Stepwise mutation of a nanobody against a DUF393 domain-containing protein

The target was a DUF393 domain-containing protein from a Rhodospirillaceae bacterium.

Target sequence: MEKTCETVTYYNGACPVCRAGIAQTRRQAEAKGADGMAWIDVSQDPGVLDPLGLQLDPVKKRLHVLDADGTMQIGVDAAITLWRAIPGQGWKARVVSTPGIYHLGRLWYDHVLAPALFWWNRRNGR

Starting nanobody, numbered sequentially along the chain: QVKLQESGGGLVQPGGSLRLSCASSVPISSFLVVGWYRQAPGKQRELVAGIFSSGKTFYADSVKGRFTISRDDAKNTVFLQMNSLTTEDTAVYYCNAYKVYKDEAYFYWGQGTQVTVSS

Computed backbone of the complex, before any changes:
Amino acid sequence: MEKTCETVTYYNGACPVCRAGIAQTRRQAEAKGADGMAWIDVSQDPGVLDPLGLQLDPVKKRLHVLDADGTMQIGVDAAITLWRAIPGQGWKARVVSTPGIYHLGRLWYDHVLAPALFWWNRRNGR
Amino acid sequence: QVKLQESGGGLVQPGGSLRLSCASSVPISSFLVVGWYRQAPGKQRELVAGIFSSGKTFYADSVKGRFTISRDDAKNTVFLQMNSLTTEDTAVYYCNAYKVYKDEAYFYWGQGTQVTVSS
């Protein structure tokens, strides 16, 4: 039986921090029986991004999640999408979606976390 | 096993219309996105329009308002209605289907259909 995935996460598997975070999130989803999720490591086959119109470096810099509506969610929005898709983690999505918290989270993610990890990975040939 | 067959291309005058069809050998509901791409001679292939299994559509800015993508799941076919064509729309148009299964991405391309807009 072939099953179409509704939520697809594109991540940089060459990044140890990114890989570990995705592995933990995947384990949580599997433990709760979440269905319709897929996890694609763009470091192994960047060509998977071509039909989506995406370039490799932006995807390596920030997490990209294609949601069930067909919208590419990026960064904090990608995390929110994953939390909403995993049973028992919707509370995280609600907290981070609170306007004050959301904007601070976006600022931190976009200007601190993502650039730091991207630069670190770039220095290590990742 | 997955085969995409484009049809409906041809020669048309500026201002004219064409309707492209992309027939799939498998249910189009099994794809995450079905889209149309085009490639003019000497240019990179560019996205024209796409339609998700949900029915949500998207278009390149250059064709927005002139082209309409639609799907008919019962016929396993995706359509691209092209109106108000100009010579700049001349290209080979390709159907592309994108699917993710067991953490692997699969993409399928048709052979392409030539669209020529010439007076």

All structures, and all judgments of whether binding rose, fell or held, were computed rather than measured.

The first step put lysine in place of Ser53, a residue in the binder's CDR2 loop that had no stable contact with the target. The mutation was predicted to be advantageous, and the variant became the reference on which further changes were made. Lys53 only grazed target Ala68, Asp69 and Gly70, while elsewhere binder Tyr101 came to rest against target Lys3. A positive charge near the acidic Asp69 may have suited this target loop, although no salt bridge appeared.

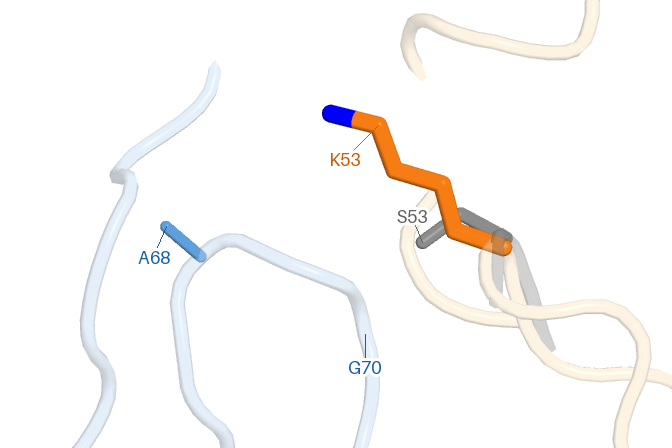
Lysine (orange) in place of Ser53 (gray) beside target Ala68 and Gly70 (blue), with the old binder laid onto the new pose. The close-ups each come from a single predicted structure, whose polar contacts are dashed; only those that persist from model to model count as bonds in the text.

The second step combined threonine in place of Ser54 with arginine in place of Tyr98. Ser54, in CDR2, lay against target Gly70 and hydrogen-bonded to its backbone. Tyr98, in CDR3, hydrogen-bonded to target Tyr10 and the Val48 backbone, and packed against target Pro51 and Leu52. Computed binding went down sharply, and the reference was kept. The variant could not be placed reliably on the target. Exchanging an aromatic ring for a flexible, charged side chain on a largely nonpolar patch was a plausible cause, but the two mutations were not separated.

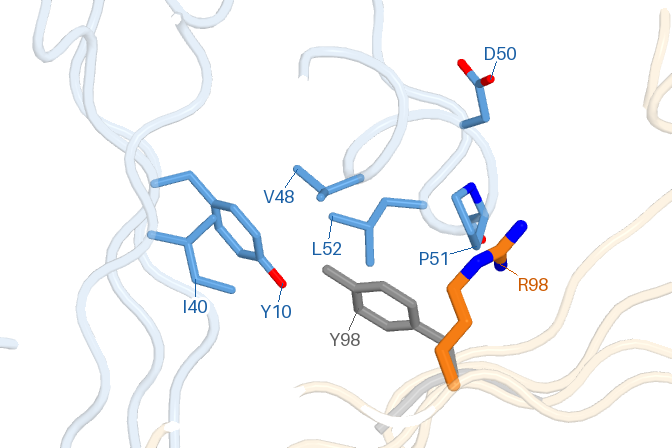
Arginine in place of Tyr98, laid onto the earlier design's pose, with target Tyr10, Val48, Pro51 and Leu52.

The third step introduced phenylalanine in place of Leu32, arginine in place of Tyr98 and arginine in place of Tyr108. Leu32, in CDR1, touched target Leu66; Tyr98 linked target Tyr10 to the helical stretch from Val48 to Leu52; and Tyr108, in CDR3, had no lasting contact. The set was predicted to be severely damaging and was discarded. Again no dependable binding geometry emerged. Arg98 was common to this variant and the previous one, which pointed toward the loss of the tyrosine without clearing the other mutations.

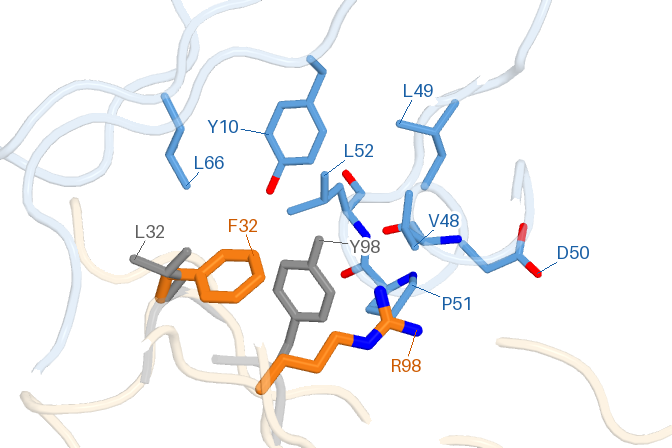
Arginine in place of Tyr98 and phenylalanine in place of Leu32, laid onto the earlier design's pose, with target Tyr10, Val48, Pro51, Leu52 and Leu66.

Next came asparagine in place of Phe58 and arginine in place of Glu104. The Phe58 ring, in CDR2, covered target Leu52 and Gly53, whereas Glu104, in CDR3, had no consistent partner. The pair was predicted to be tolerated, with binding about level, so the reference stayed. Asn58 made only glancing contact with target Pro51, Leu52 and Gly53, as did Arg104 with target Ile40, and binder Tyr101 left target Lys3. Either both mutations mattered little, or a loss of packing at one site was offset at the other.

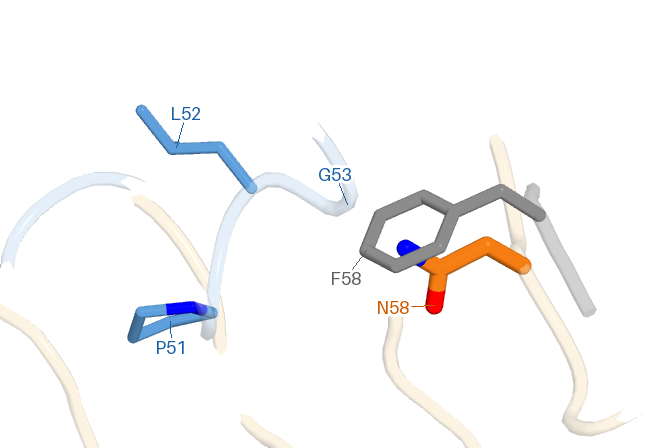
Asparagine in place of Phe58, with target Pro51, Leu52 and Gly53.

The fifth step put proline in place of Ser30, valine in place of Tyr106 and isoleucine in place of Phe107. In CDR1, the backbone of Ser30 hydrogen-bonded to target Thr4. In CDR3, Tyr106 did not engage the target steadily, and Phe107 sat on target Pro51. The predicted effect was positive, and all three mutations were carried forward. Pro30 merely brushed Thr4, Val106 still had no regular partner, and Ile107 kept the packing on Pro51. Binder Tyr37 gained a hydrogen bond to the backbone of target Asp50, while binder Tyr101 lost its contact with target Lys3. Smaller CDR3 side chains may have let the binder settle better against the target helix, though this step alone could not assign the credit.

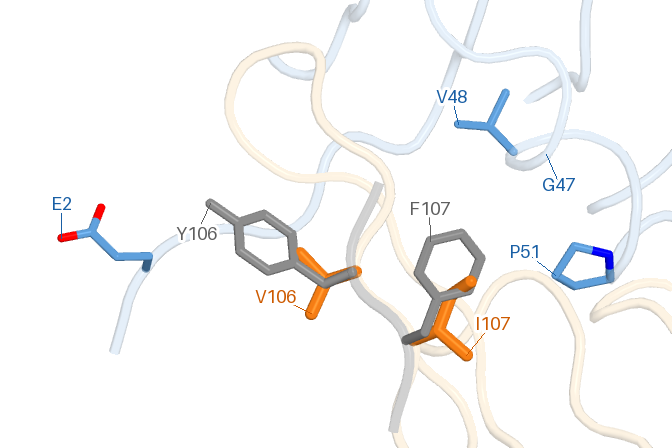
Isoleucine in place of Phe107 and valine in place of Tyr106, with target Glu2, Gly47, Val48 and Pro51.

The sixth step tested tryptophan in place of Tyr101, a CDR3 residue that lay against target Glu2. Computed binding was essentially unchanged, and the reference retained tyrosine. The larger ring reached target Lys3 as well as Glu2. These residues belong to the loop at the target's N terminus, where added contact may be worth little because chain ends tend to be mobile.

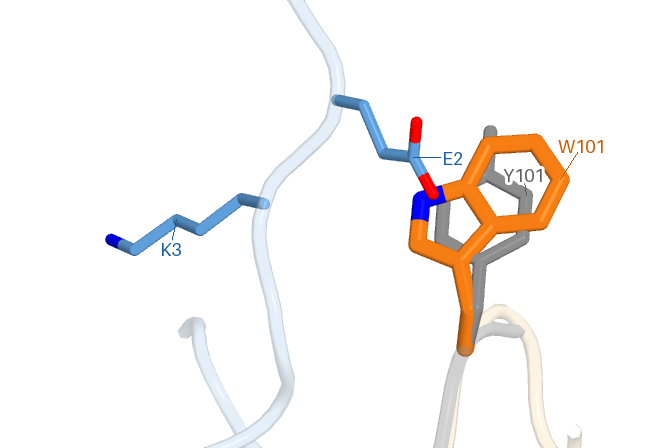
Tryptophan in place of Tyr101, with target Glu2 and Lys3.

The seventh step paired aspartate in place of Ser54 with serine in place of Val100. Besides its contacts with target Gly70, Ser54 shared a main-chain hydrogen bond with target Asp69. Val100, in CDR3, was similarly bonded to target Cys5, and its side chain nestled against target Val8 and Ile40. The mutations were predicted to destabilize the complex greatly and were dropped. No trustworthy pose was available for reading new contacts. Aspartate could have been repelled by target Asp69, and serine could have left the nonpolar strand residues poorly covered; either might have sufficed.

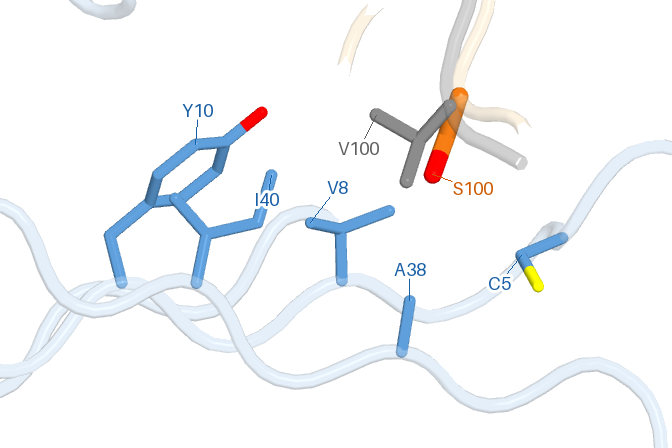
Serine in place of Val100, laid onto the earlier design's pose, with target Cys5, Val8, Tyr10, Ala38 and Ile40.

The eighth step brought tryptophan in place of Phe52, threonine in place of Tyr98 and asparagine in place of Lys102. Phe52, in CDR2, packed against target Leu52 and Leu66. Tyr98 still held target Tyr10, Val48, Pro51 and Leu52, and Lys102, in CDR3, lightly touched target Cys5. The predicted effect was strongly negative, and the reference stood. The binder adopted a different pose, in which Trp52 lay on target Glu6, Thr7, Val8 and Ala68 and hydrogen-bonded to the Ala68 backbone. Thr98 scarcely reached target Ala38, and Asn102 had no stable contact. Removing the tyrosine anchor, enlarging residue 52, or both probably disrupted the original fit, and the tryptophan's new contacts did not compensate.

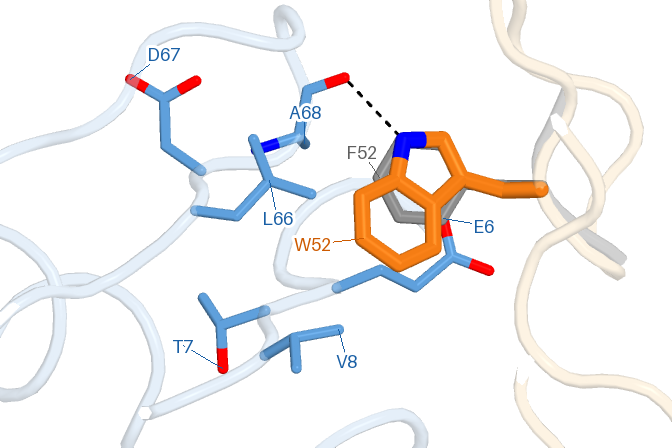
Tryptophan in place of Phe52, with the old binder laid onto the new pose, beside target Glu6, Thr7, Val8, Leu66 and Ala68.

The ninth step put lysine in place of Leu32, whose side chain rested on target Leu66. Computed binding went up, making this variant the reference. Lys32 preserved the Leu66 contact and added hydrogen bonds to the backbone of target Cys5 and Glu6. The site therefore offered both a nonpolar side chain and accessible backbone groups. A residue with a hydrocarbon stem and a polar end probably matched that mixed setting better than the wholly nonpolar leucine.

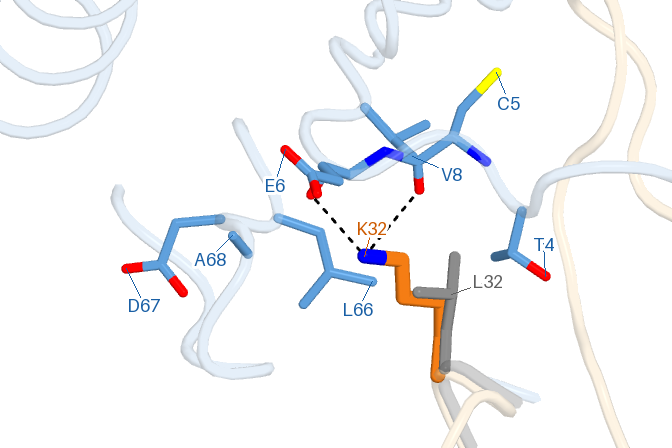
Lysine in place of Leu32, with target Cys5, Glu6, Leu66 and nearby residues.

In the tenth step, the only mutation was valine in place of Phe58, the ring that lay over target Leu52 and Gly53. It was expected to hurt binding badly and was not adopted. Val58 was barely within reach of either residue. Nonpolar character alone was apparently insufficient here: glycine leaves the target backbone open to a broad, flat ring, and a short, branched side chain probably could not cover the same surface.

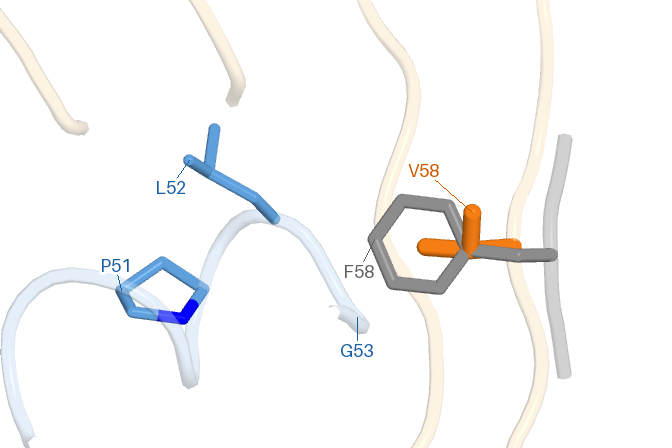
Valine in place of Phe58, with target Pro51, Leu52 and Gly53.

The eleventh step combined serine in place of Phe52, serine in place of Lys99 and tryptophan in place of Asp103. Phe52 bridged target Leu52 and Leu66. In CDR3, Lys99 skimmed target Glu2 and Thr4, while Asp103 formed a salt bridge with target Arg26, packed against target Trp39 and hydrogen-bonded to its backbone. The combination was predicted to be damaging, and the reference was unchanged. Ser52 only grazed target Asp69 and Gly70, and Ser99 had no persistent contact. Trp103 lay against Arg26 and Trp39 without the salt bridge or hydrogen bond. Other contacts shifted too: binder Lys32 traded its bond to the backbone of target Cys5 for one to that of Asp67, and binder Ser54 lost its bond to target Gly70. The loss of nonpolar packing and of charge pairing could each have contributed.

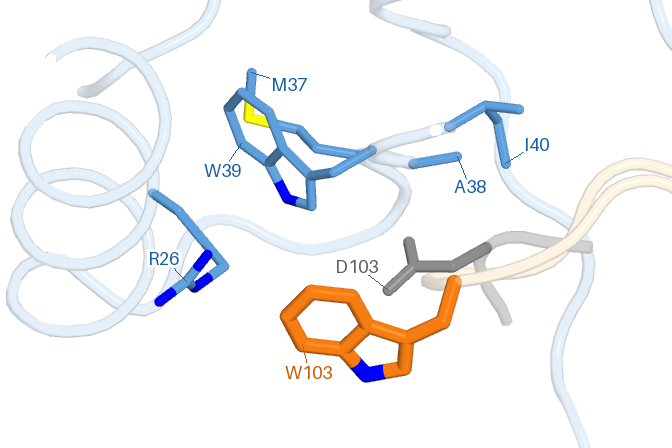
Tryptophan in place of Asp103, with target Arg26, Trp39 and nearby residues.

The twelfth step examined asparagine in place of Lys32, which touched target Leu66 and hydrogen-bonded to the backbone of target Cys5 and Glu6. The predicted effect was roughly neutral, and lysine remained in the reference. Asn32 kept the packing on Leu66 but not the hydrogen bonds. Binder Val100 also lost its main-chain bond to target Cys5, while binder Lys53 gained contact with that residue. Neither the charge nor the particular bonds of Lys32 thus seemed essential, and its advantage over leucine may have reflected polarity more generally.

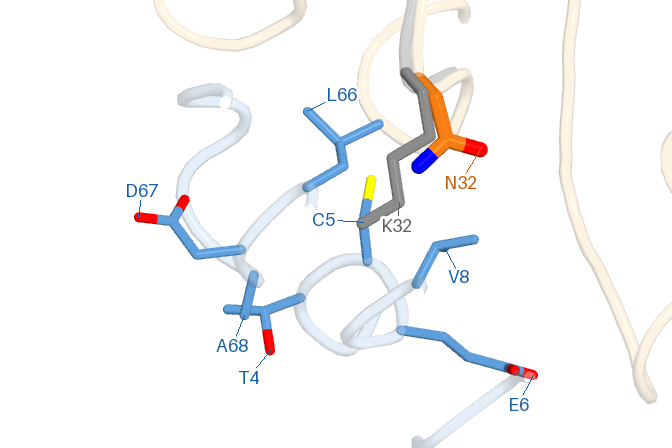
Asparagine in place of Lys32, with target Cys5, Glu6, Leu66 and nearby residues.

The thirteenth step reversed two charges, with glutamate in place of Lys56 in CDR2 and arginine in place of Glu104 in CDR3. In the reference, Lys56 had no regular contact with the target, and Glu104 just reached target Ile40. Together they were predicted to stabilize the complex, and both entered the reference. Glu56 and Arg104 engaged the target no more than the residues they replaced, but binder Lys99 gained a hydrogen bond to the backbone of target Glu2 and packing against target Thr4. Contacts at the mutated sites did not explain the gain, which may have come from longer-range electrostatics or a small adjustment of CDR3.

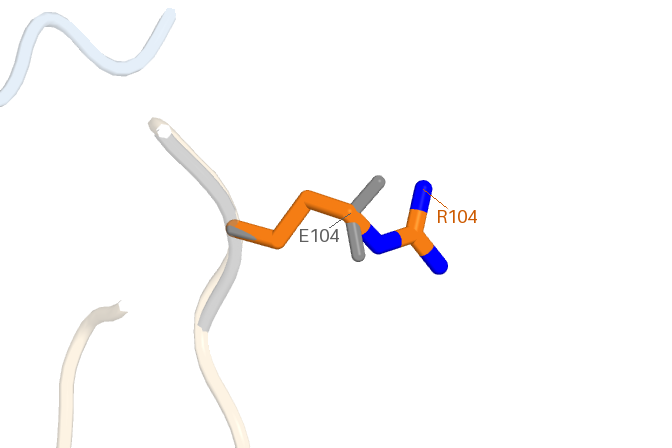
Arginine in place of Glu104, with no target residue close enough to be drawn.

The fourteenth step put asparagine in place of Phe58, this time alone, at the contact with target Leu52 and Gly53. Computed binding went down, so phenylalanine was retained. Asn58 hydrogen-bonded to the Leu52 backbone but lacked the ring's packing. Binder Lys53 lost a hydrogen bond to the backbone of target Ala68 and its contact with target Asp69, and binder Lys99 lost its bond to target Glu2. As with valine, the smaller side chain apparently could not replace the aromatic surface. Arg104 may have masked this cost in the fourth step, although the rest of the binder also differed then.

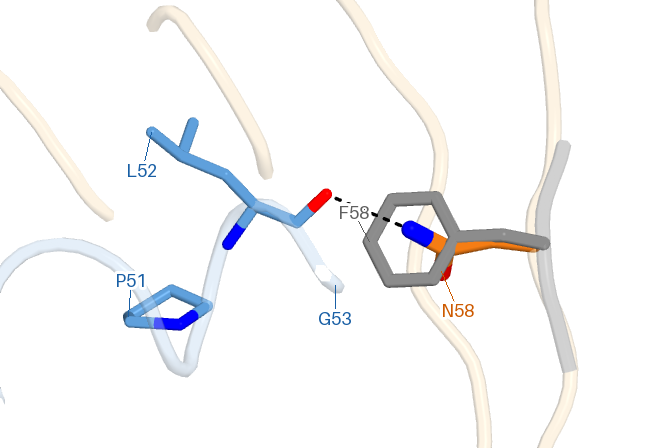
Asparagine in place of Phe58, shown beside target Pro51, Leu52 and Gly53.

The fifteenth step restored phenylalanine in place of Ile107, which sat against target Pro51. The reversion was predicted to be highly damaging and was set aside. Phe107 still packed on Pro51, but binder Tyr98 lost its hydrogen bond to the backbone of target Val48, and binder Lys99 lost its bond to target Glu2 and its packing on target Thr4. The bulkier ring probably disturbed neighboring CDR3 residues. This single mutation isolated the value of isoleucine in the reference and suggested that it had contributed to the gain in the fifth step.

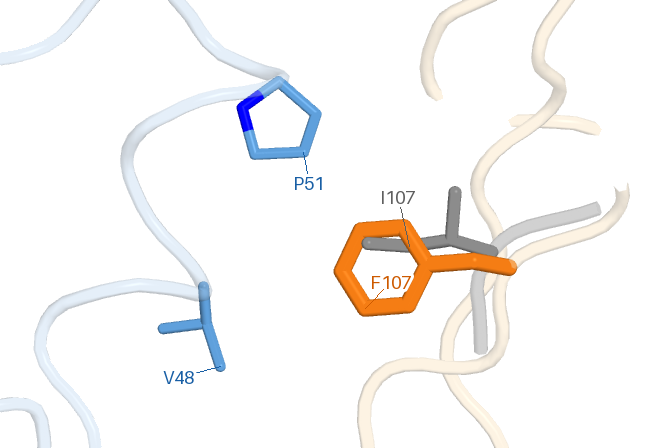
Phenylalanine in place of Ile107, with target Val48 and Pro51.

The best design overall was the reference established in the thirteenth step, which differed from the start by Pro30, Lys32, Lys53, Glu56, Arg104, Val106 and Ile107. Its predicted binding was far better than that of the starting nanobody, and its interface was modelled with confidence.

Final sequence: QVKLQESGGGLVQPGGSLRLSCASSVPISPFKVVGWYRQAPGKQRELVAGIFKSGETFYADSVKGRFTISRDDAKNTVFLQMNSLTTEDTAVYYCNAYKVYKDRAVIYWGQGTQVTVSS

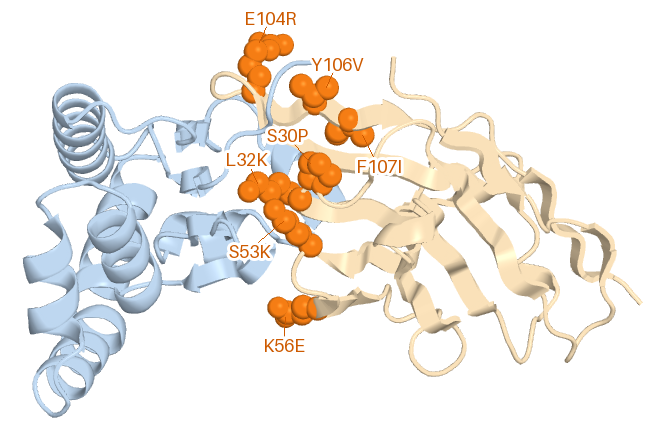
The whole final complex, with the target in pale blue, the binder in pale orange and the side chains that differ from the start as orange spheres.

Taken together, the predictions favored a binder that covered the target's nonpolar surface with side chains of well-matched size. Binder Phe52, Phe58 and Tyr98 gathered around target Leu52, Tyr98 and Ile107 shared target Pro51, and Val100 covered target Val8 and Ile40. Single mutations supported an aromatic ring at binder position 58 and the smaller, branched isoleucine at 107. The case for keeping Phe52, Tyr98 and Val100 rested on their contacts and on combined mutations.

Around that core, the predictions favored polar binder residues: lysine or asparagine at 32, lysine at 53 beside the target loop from Ala68 to Gly70 and, less directly, serine at 54 on the same loop and aspartate at 103 opposite target Arg26. Binder Glu56 and Arg104 were favored as a pair, while a larger ring at 101 offered no advantage. The predictions argued against valine or asparagine at 58, phenylalanine at 107, and combinations that put charged or small polar side chains at 52, 98 or 100.